Nanobody substitutions at the edge of a STAS domain

The target was a STAS domain-containing protein from Streptosporangiales: MTQPTPDPAAPAAGLRVEPLIGRTGFQATGEVNAVNRSMWESALDASVAAAGSGALAGPVVHLDLSELTRVDAGGAAAVAASAGRLGPDGRIVLHSPPPHLPRILDVLWPRVPGIEVEP

The starting binder was a nanobody (VHH): QGQLVESGGGLVQPGGSLRLSCADAGSGFATNAVAWYRQAPGKERELVARIEDSGGTFYADFVKGRFTISRDNAKSTLYLQMNSLKPEDTAMYYCARLRRLGTIRIAYWGQGTRVTVSA

Modelled complex:
Amino acid sequence: MTQPTPDPAAPAAGLRVEPLIGRTGFQATGEVNAVNRSMWESALDASVAAAGSGALAGPVVHLDLSELTRVDAGGAAAVAASAGRLGPDGRIVLHSPPPHLPRILDVLWPRVPGIEVEP
Amino acid sequence: QGQLVESGGGLVQPGGSLRLSCADAGSGFATNAVAWYRQAPGKERELVARIEDSGGTFYADFVKGRFTISRDNAKSTLYLQMNSLKPEDTAMYYCARLRRLGTIRIAYWGQGTRVTVSA
Repeated sequence: MTQPTPDPAAPAAGLRVEPLIGRTGFQATGEVNAVNRSMWESALDASVAAAGSGALAGPVVHLDLSELTRVDAGGAAAVAASAGRLGPDGRIVLHSPPPHLPRILDVLWPRVPGIEVEP
Repeated sequence: QGQLVESGGGLVQPGGSLRLSCADAGSGFATNAVAWYRQAPGKERELVARIEDSGGTFYADFVKGRFTISRDNAKSTLYLQMNSLKPEDTAMYYCARLRRLGTIRIAYWGQGTRVTVSA
């Protein structure tokens, strides 16, 4: 019945997230996989919640993915779900994502609006 | 991935003119929309003008009548003729090539050229 508490000093299977300064969103370093999926999803959830307050031109979330090497399909699903939660005027901007992430999103979530890429 | 290089910026007196150029060394110039954006310090980047691959143009309300966007697909070059310049036109001007992957919008940015309008 007891689940082990994660060691807070240990790396979360090669993923680190840090909030951006001056923009809603975060920078991610490493890779997104099943082991660290909850950290990835929590960062996205916090960013969506923060973006939804008071945005004149619609909510925007920025993800700096320049240091991210891989994202699995579950990680991509979280991005797609977050875009959906921002609503029809919302946007998620992916900065320098690994090239397979936009391809996965296009193939598996072809109808999700509001995803933008700056390579 | 494209490389966009802007040129033609500088210091000019109010009422003066400048012509900006943007050379695209990458592929896909002729089949993409291309645009000029600007960003003044402390402000969001804003669209100035866009020209579609078909030749259709769009101008932001603040620049209509003073600026003319054009493209030369043979030279993979985008231009912005700026006349009757005002101090509020002072900004960093960026060229963008805009591509779509399904519903995902992909923007390739240049590094910008500075325009300063002051007496």

Numbering is sequential along each chain and follows no antibody scheme. Target residues are always labelled as such, and all others belong to the binder. Every structure and binding effect described here was computed, not measured.

The site comprised a helix bearing target P102, L105 and D106, a loop bearing target P110 and V112, and a strand from target I115 to E118, followed by target P119. The binder's CDR3 lay along that strand, pairing with its backbone through R105 and A107. L101 and I104 rested on the helix, T103 reached the loop, I106 and Y108 met target P119, and framework W109 hydrogen-bonded to target E118. Each design was compared with the working design, meaning the best so far.

1. I104L, I106Y and A107Y together came out far behind the start in the prediction. I104 had bridged the helix and target I115, I106 had covered target V117 and P119, and A107 had paired with the backbone of target V117. The new shapes may have fitted this surface poorly, but no reliable binding geometry emerged to show which was responsible.

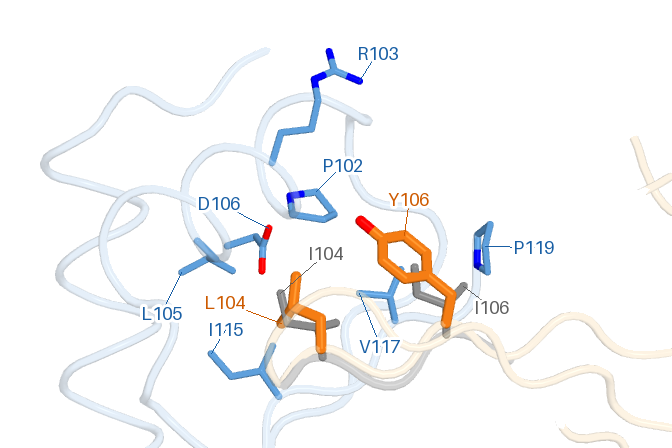
I104L and I106Y near target P102, D106, I115, V117 and P119, with old side chains in gray, new ones in orange and target residues in blue. Throughout, dashed lines are the polar contacts of just the one model drawn; only those that persist from model to model count as bonds in the text.

2. Y108L alone reduced predicted binding. The tyrosine had lain against target P119, whereas the leucine variant could not be placed with confidence. Aromatic rings often stack well on proline, so the loss of that flat face is a plausible cause.

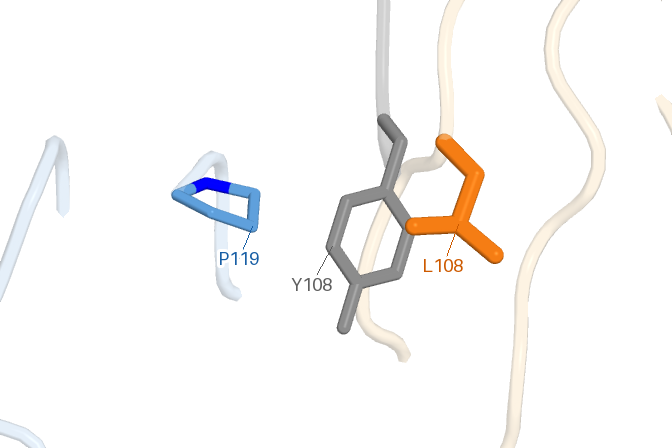
Y108L beside target P119.

3. L101F, R105L and I106V were predicted to destabilize the complex greatly. Leucine could not replace the salt bridge from R105 to target E116, valine offered less surface to target V117 and P119, and phenylalanine added bulk by the helix. Any of these might have mattered, since the new arrangement was uncertain.

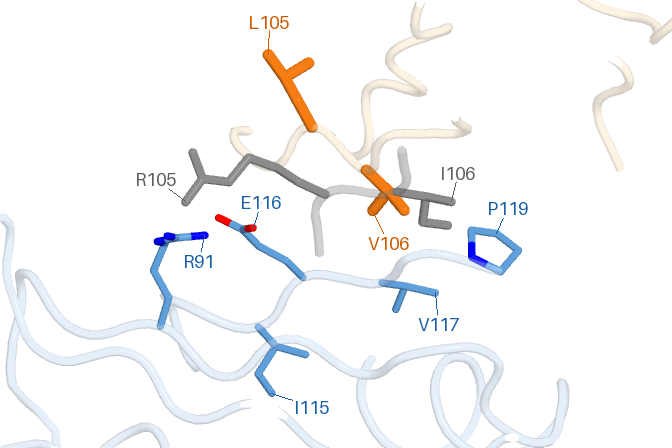
R105L and I106V, laid onto the earlier design's pose, near target I115, E116, V117 and P119.

4. With I104Y and Y108F, predicted binding was sharply reduced, and the model settled on no convincing complex. Phenylalanine retained a ring for target P119, which casts more suspicion on the large, polar-tipped tyrosine replacing I104 between helix and strand. The two effects were not separated.

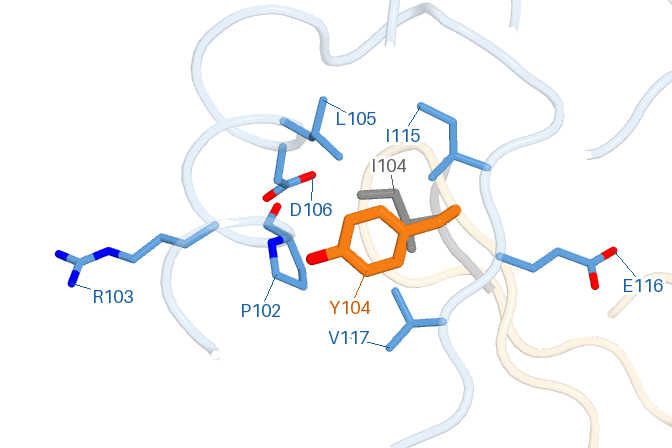
I104Y among target P102, L105, D106, I115 and V117.

5. The design with G102H and T103M fell far behind in the prediction. G102 had only grazed target D106, while T103 had hydrogen-bonded to the backbone of target P110 and V112. The new contacts were unresolved, but methionine lacks threonine's hydroxyl, and histidine may have restricted a turn that glycine allowed.

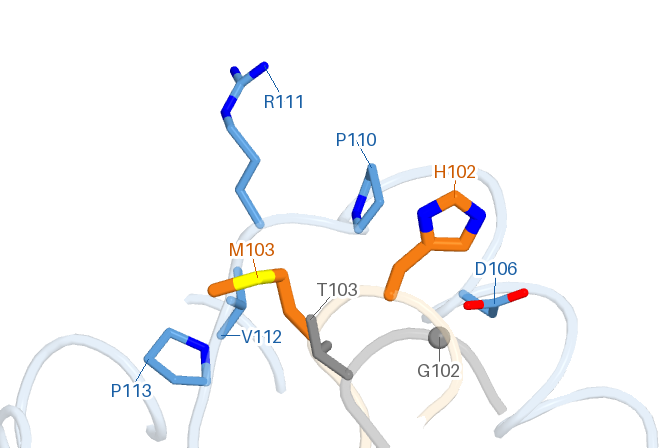
G102H and T103M near target D106, P110 and V112.

6. L98I improved predicted binding, and this variant replaced the start as the working design. Neither side chain made lasting contact with the target, and the salt bridge from R105 to target E116 was lost, so the contacts did not explain the gain. The beta-branched isoleucine may have favored a useful CDR3 conformation.

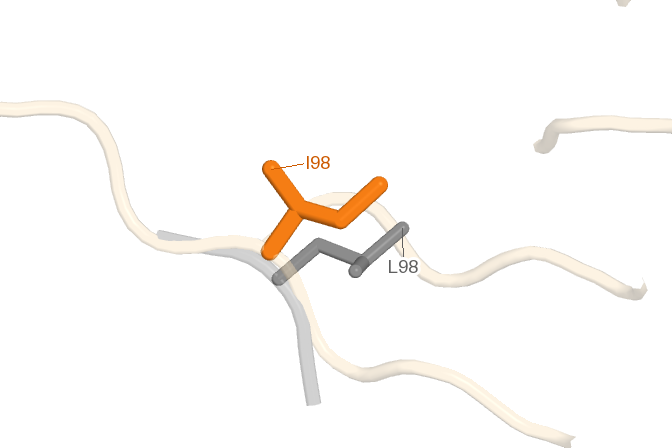
L98I, with no target residue close enough to be drawn.

7. Adding G102K and T103V strongly destabilized the predicted complex, leaving its geometry in doubt. Valine resembles threonine in shape but has no hydroxyl to offer the backbone of target P110 and V112. That loss could have contributed, although the glycine beside target D106 was replaced at the same time.

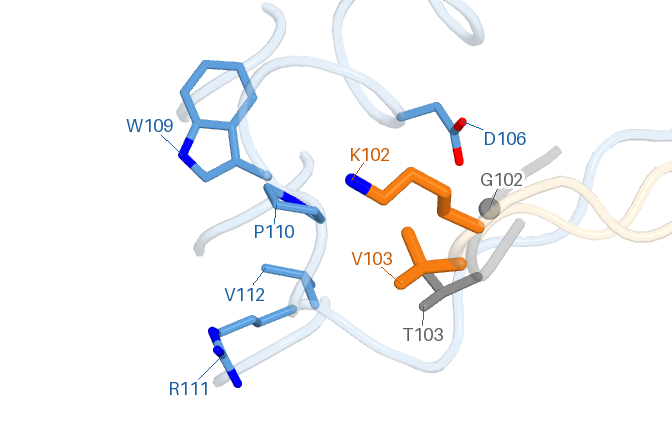
G102K and T103V near target D106, P110 and V112.

8. G102N with I104L came out far behind the working design in the prediction, and no trustworthy placement was found. Leucine is about as hydrophobic as isoleucine but branches differently, which might have spoiled the fit against the helix and target I115. Losing the glycine could equally account for the result.

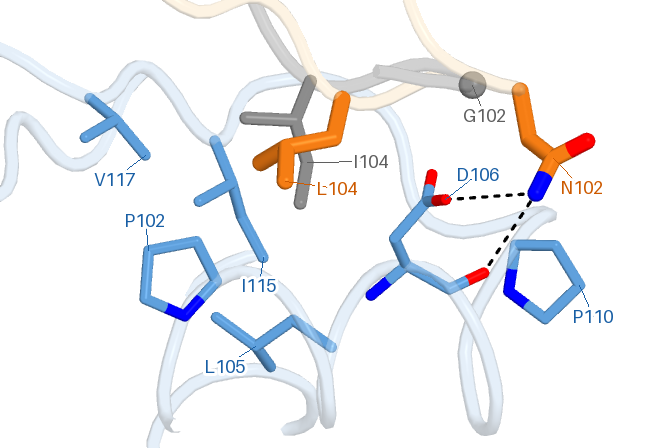
G102N and I104L near target P102, L105, D106 and I115.

9. Combining L101V and Y108W greatly reduced predicted binding. The original residues had touched opposite ends of the site, L101 at target P102 and D106, and Y108 at target P119. Valine may have been too short or tryptophan too broad, though the modelled complex was too uncertain to tell.

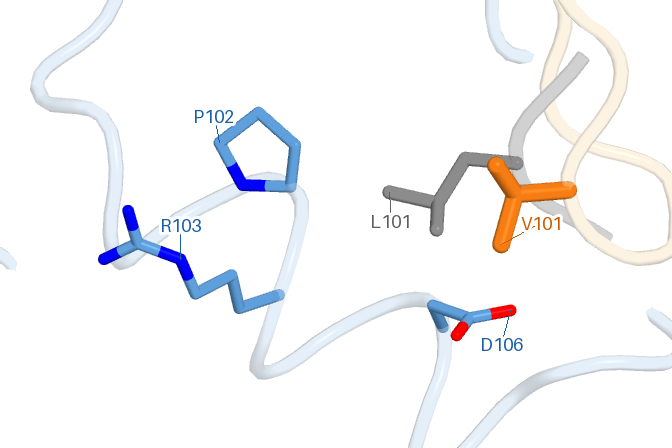
L101V beside target P102, R103 and D106.

10. R100Y and L101T were predicted to be highly destabilizing, and gave no dependable structure for the complex. R100 had made no persistent target contact, whereas L101 had leaned on the helix. A smaller, polar residue against target P102 was therefore the more direct suspect, but an indirect effect of R100Y remained possible.

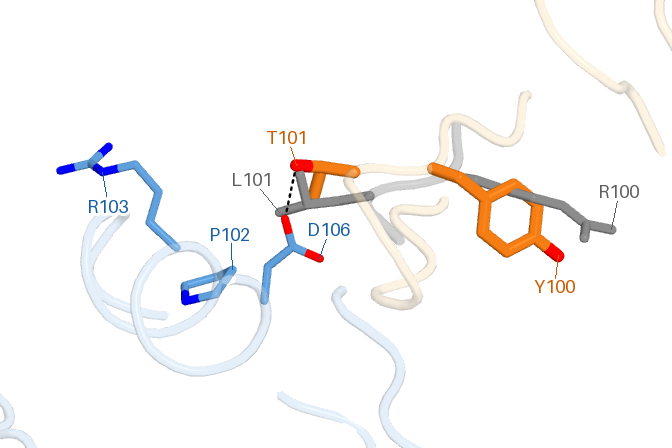
R100Y and L101T, with target P102, R103 and D106.

11. For G102N with R105Q, predicted binding dropped steeply, and the binder's position was unclear. In the working design, R105 had bonded to target I115 and V117 through its backbone, as glutamine could also do in principle. This hints at the glycine replacement as a cause without excluding a role for arginine's charge.

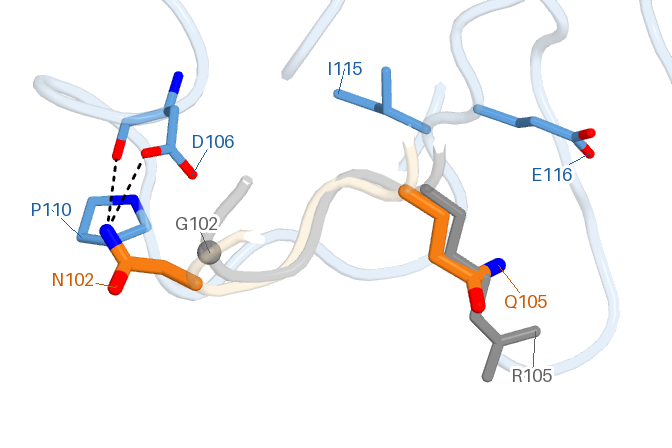
G102N and R105Q near target D106, P110, I115 and E116.

12. L101V, R105M and Y108R put the design far behind in the prediction. Together they shortened the side chain on target P102, removed the positive charge near target E116, and took away the ring on target P119. With no credible arrangement to inspect, the loss could not be divided among them.

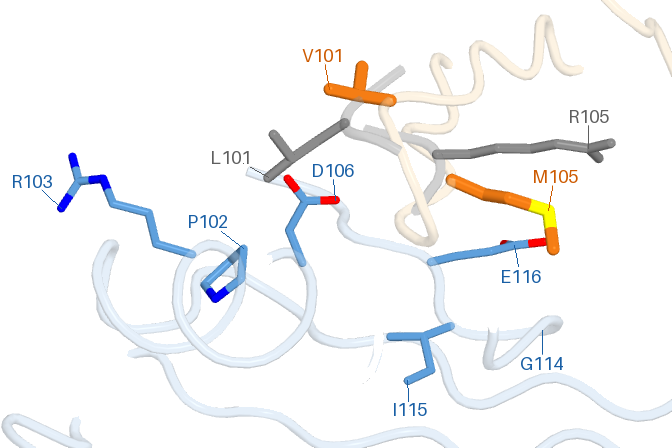
L101V and R105M near target P102, D106, I115 and E116.

13. G102K by itself reduced predicted binding by a large margin. Where glycine had merely brushed target D106, lysine packed against it and made a backbone hydrogen bond. T103 and I104 also gained backbone bonds to target D106, and T103 now rested on target P110. However, L101 and I104 both left target P102, and T103 lost its bond to the backbone of target P110. CDR3 apparently shifted, trading hydrophobic packing for contacts that did not compensate.

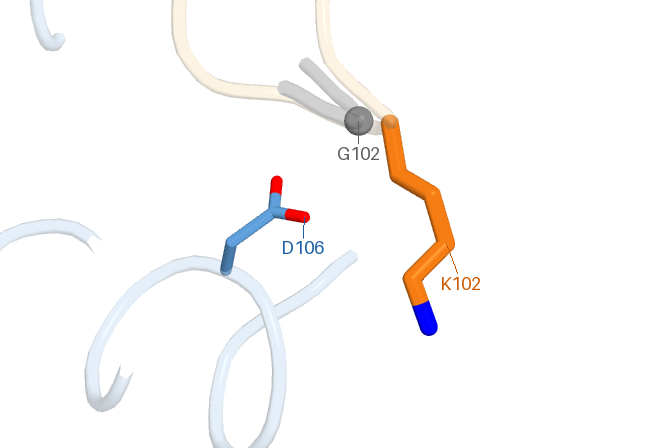
G102K beside target D106.

14. D53S and A107L together severely destabilized the predicted complex. D53, in CDR2, had no regular target partner, while A107 had paired with target V117. The variant's binding mode was unresolved. Leucine might have disturbed the strand pairing, but the contacts supplied no clear explanation, and neither substitution was tested alone.

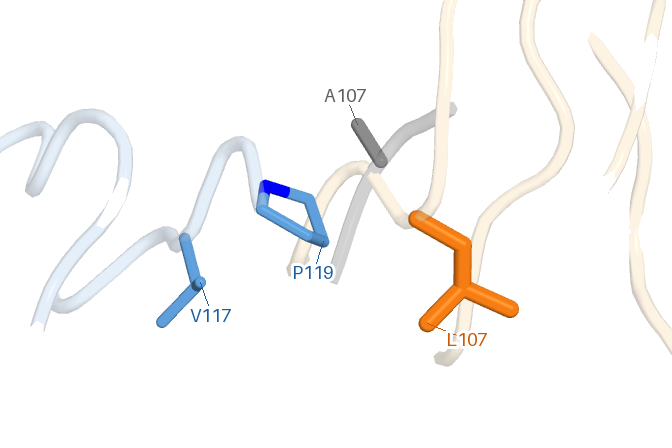
A107L, laid onto the earlier design's pose, near target V117 and P119.

15. R99E with A107V came out ahead in the prediction, and both entered the working design. V107 preserved the backbone bond to target V117 and added packing against target E116, while R105 regained its salt bridge to that glutamate. Position 99 held no stable target contact before or after. Valine's extra surface and preference for strands offer a reasonable explanation, although the charge reversal may have helped indirectly.

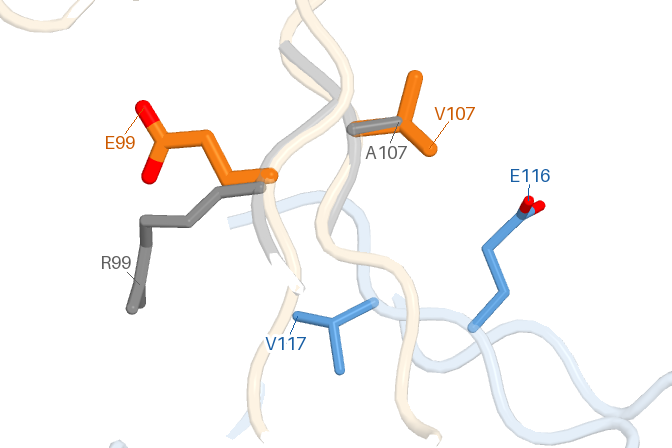
R99E and A107V, with target E116 and V117.

16. D53A and S54D left predicted binding essentially unchanged and were not kept. Neither CDR2 position engaged the target steadily in either form, which probably explains why moving the negative charge along by one residue mattered so little.

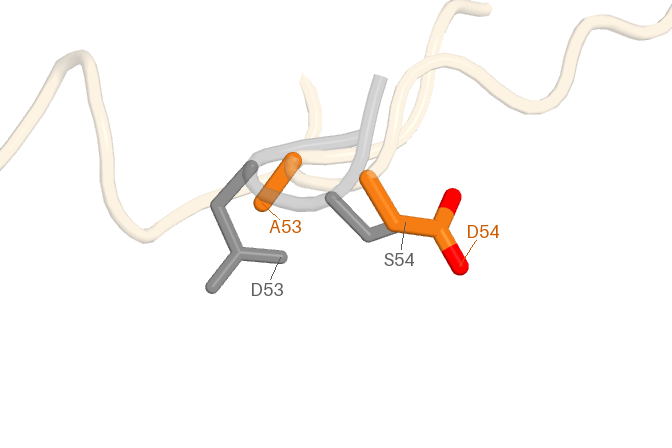
D53A and S54D, with no target residue close enough to be drawn.

17. The single substitution I104T was predicted to destabilize the complex greatly. Isoleucine had reached target P102, L105, D106 and I115, but threonine retained only target I115. Both residues are beta-branched, so the result suggests that this position needed enough nonpolar bulk to span the gap from strand to helix.

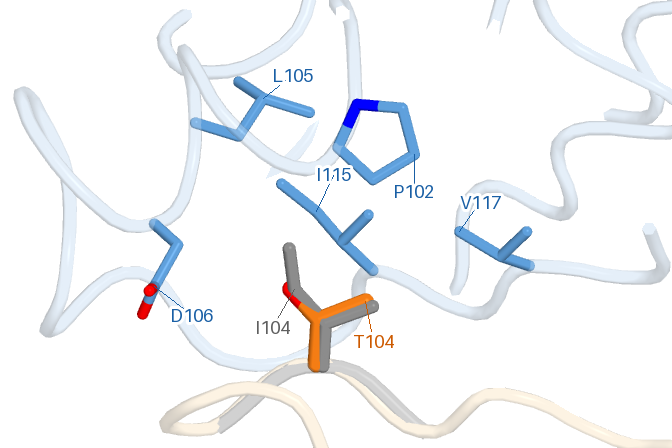
I104T among target P102, L105, D106, I115 and V117.

18. With S54D, F58Y and V107F, predicted binding was improved, and all three were carried forward. F107 kept valine's packing on target E116 and its backbone bond to target V117. Positions 54 and 58 still lacked steady target contacts, while framework E44 gained a hydrogen bond to target H62. The broader ring or that new bond may have helped, but no single substitution could be credited.

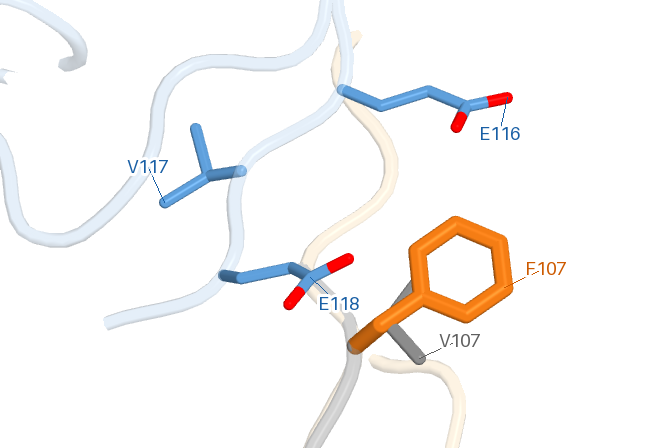
V107F beside target E116, V117 and E118.

Design 18 was the best overall and came out far ahead of the start in the prediction, with a confidently modelled interface. Relative to the start, it carried S54D, F58Y, L98I, R99E and A107F.

Its sequence was: QGQLVESGGGLVQPGGSLRLSCADAGSGFATNAVAWYRQAPGKERELVARIEDDGGTYYADFVKGRFTISRDNAKSTLYLQMNSLKPEDTAMYYCARIERLGTIRIFYWGQGTRVTVSA

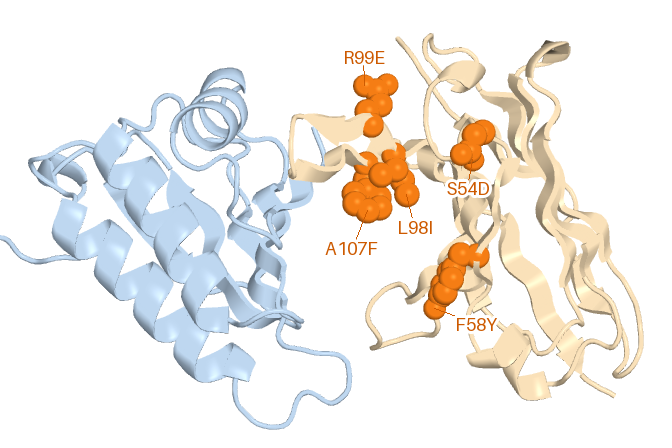
The whole final complex, with the target in pale blue, the binder in pale orange and side chains that differ from the start as orange spheres.

Against this target, the predictions favor a CDR3 that pairs with the backbone of target I115 and V117 through positions 105 and 107 while laying hydrophobic side chains on the neighboring helix. Single substitutions give the clearest support for glycine at 102, isoleucine at 104, tyrosine over leucine at 108, and isoleucine over leucine at 98, away from the interface. Combined substitutions argue less directly for keeping leucine at 101, threonine's hydroxyl at 103, arginine at 105 near target E116, and isoleucine at 106. Framework E44 and W109 add modelled hydrogen bonds, though neither was varied.

Position 107 appears to offer room for change. Valine and phenylalanine both packed on target E116 in improved designs, but leucine and tyrosine occurred in designs that fell far behind. All came with other substitutions, so no simple size rule follows. The predictions chiefly disfavor replacing G102, making position 104 smaller and polar, and changing several CDR3 contact residues at once.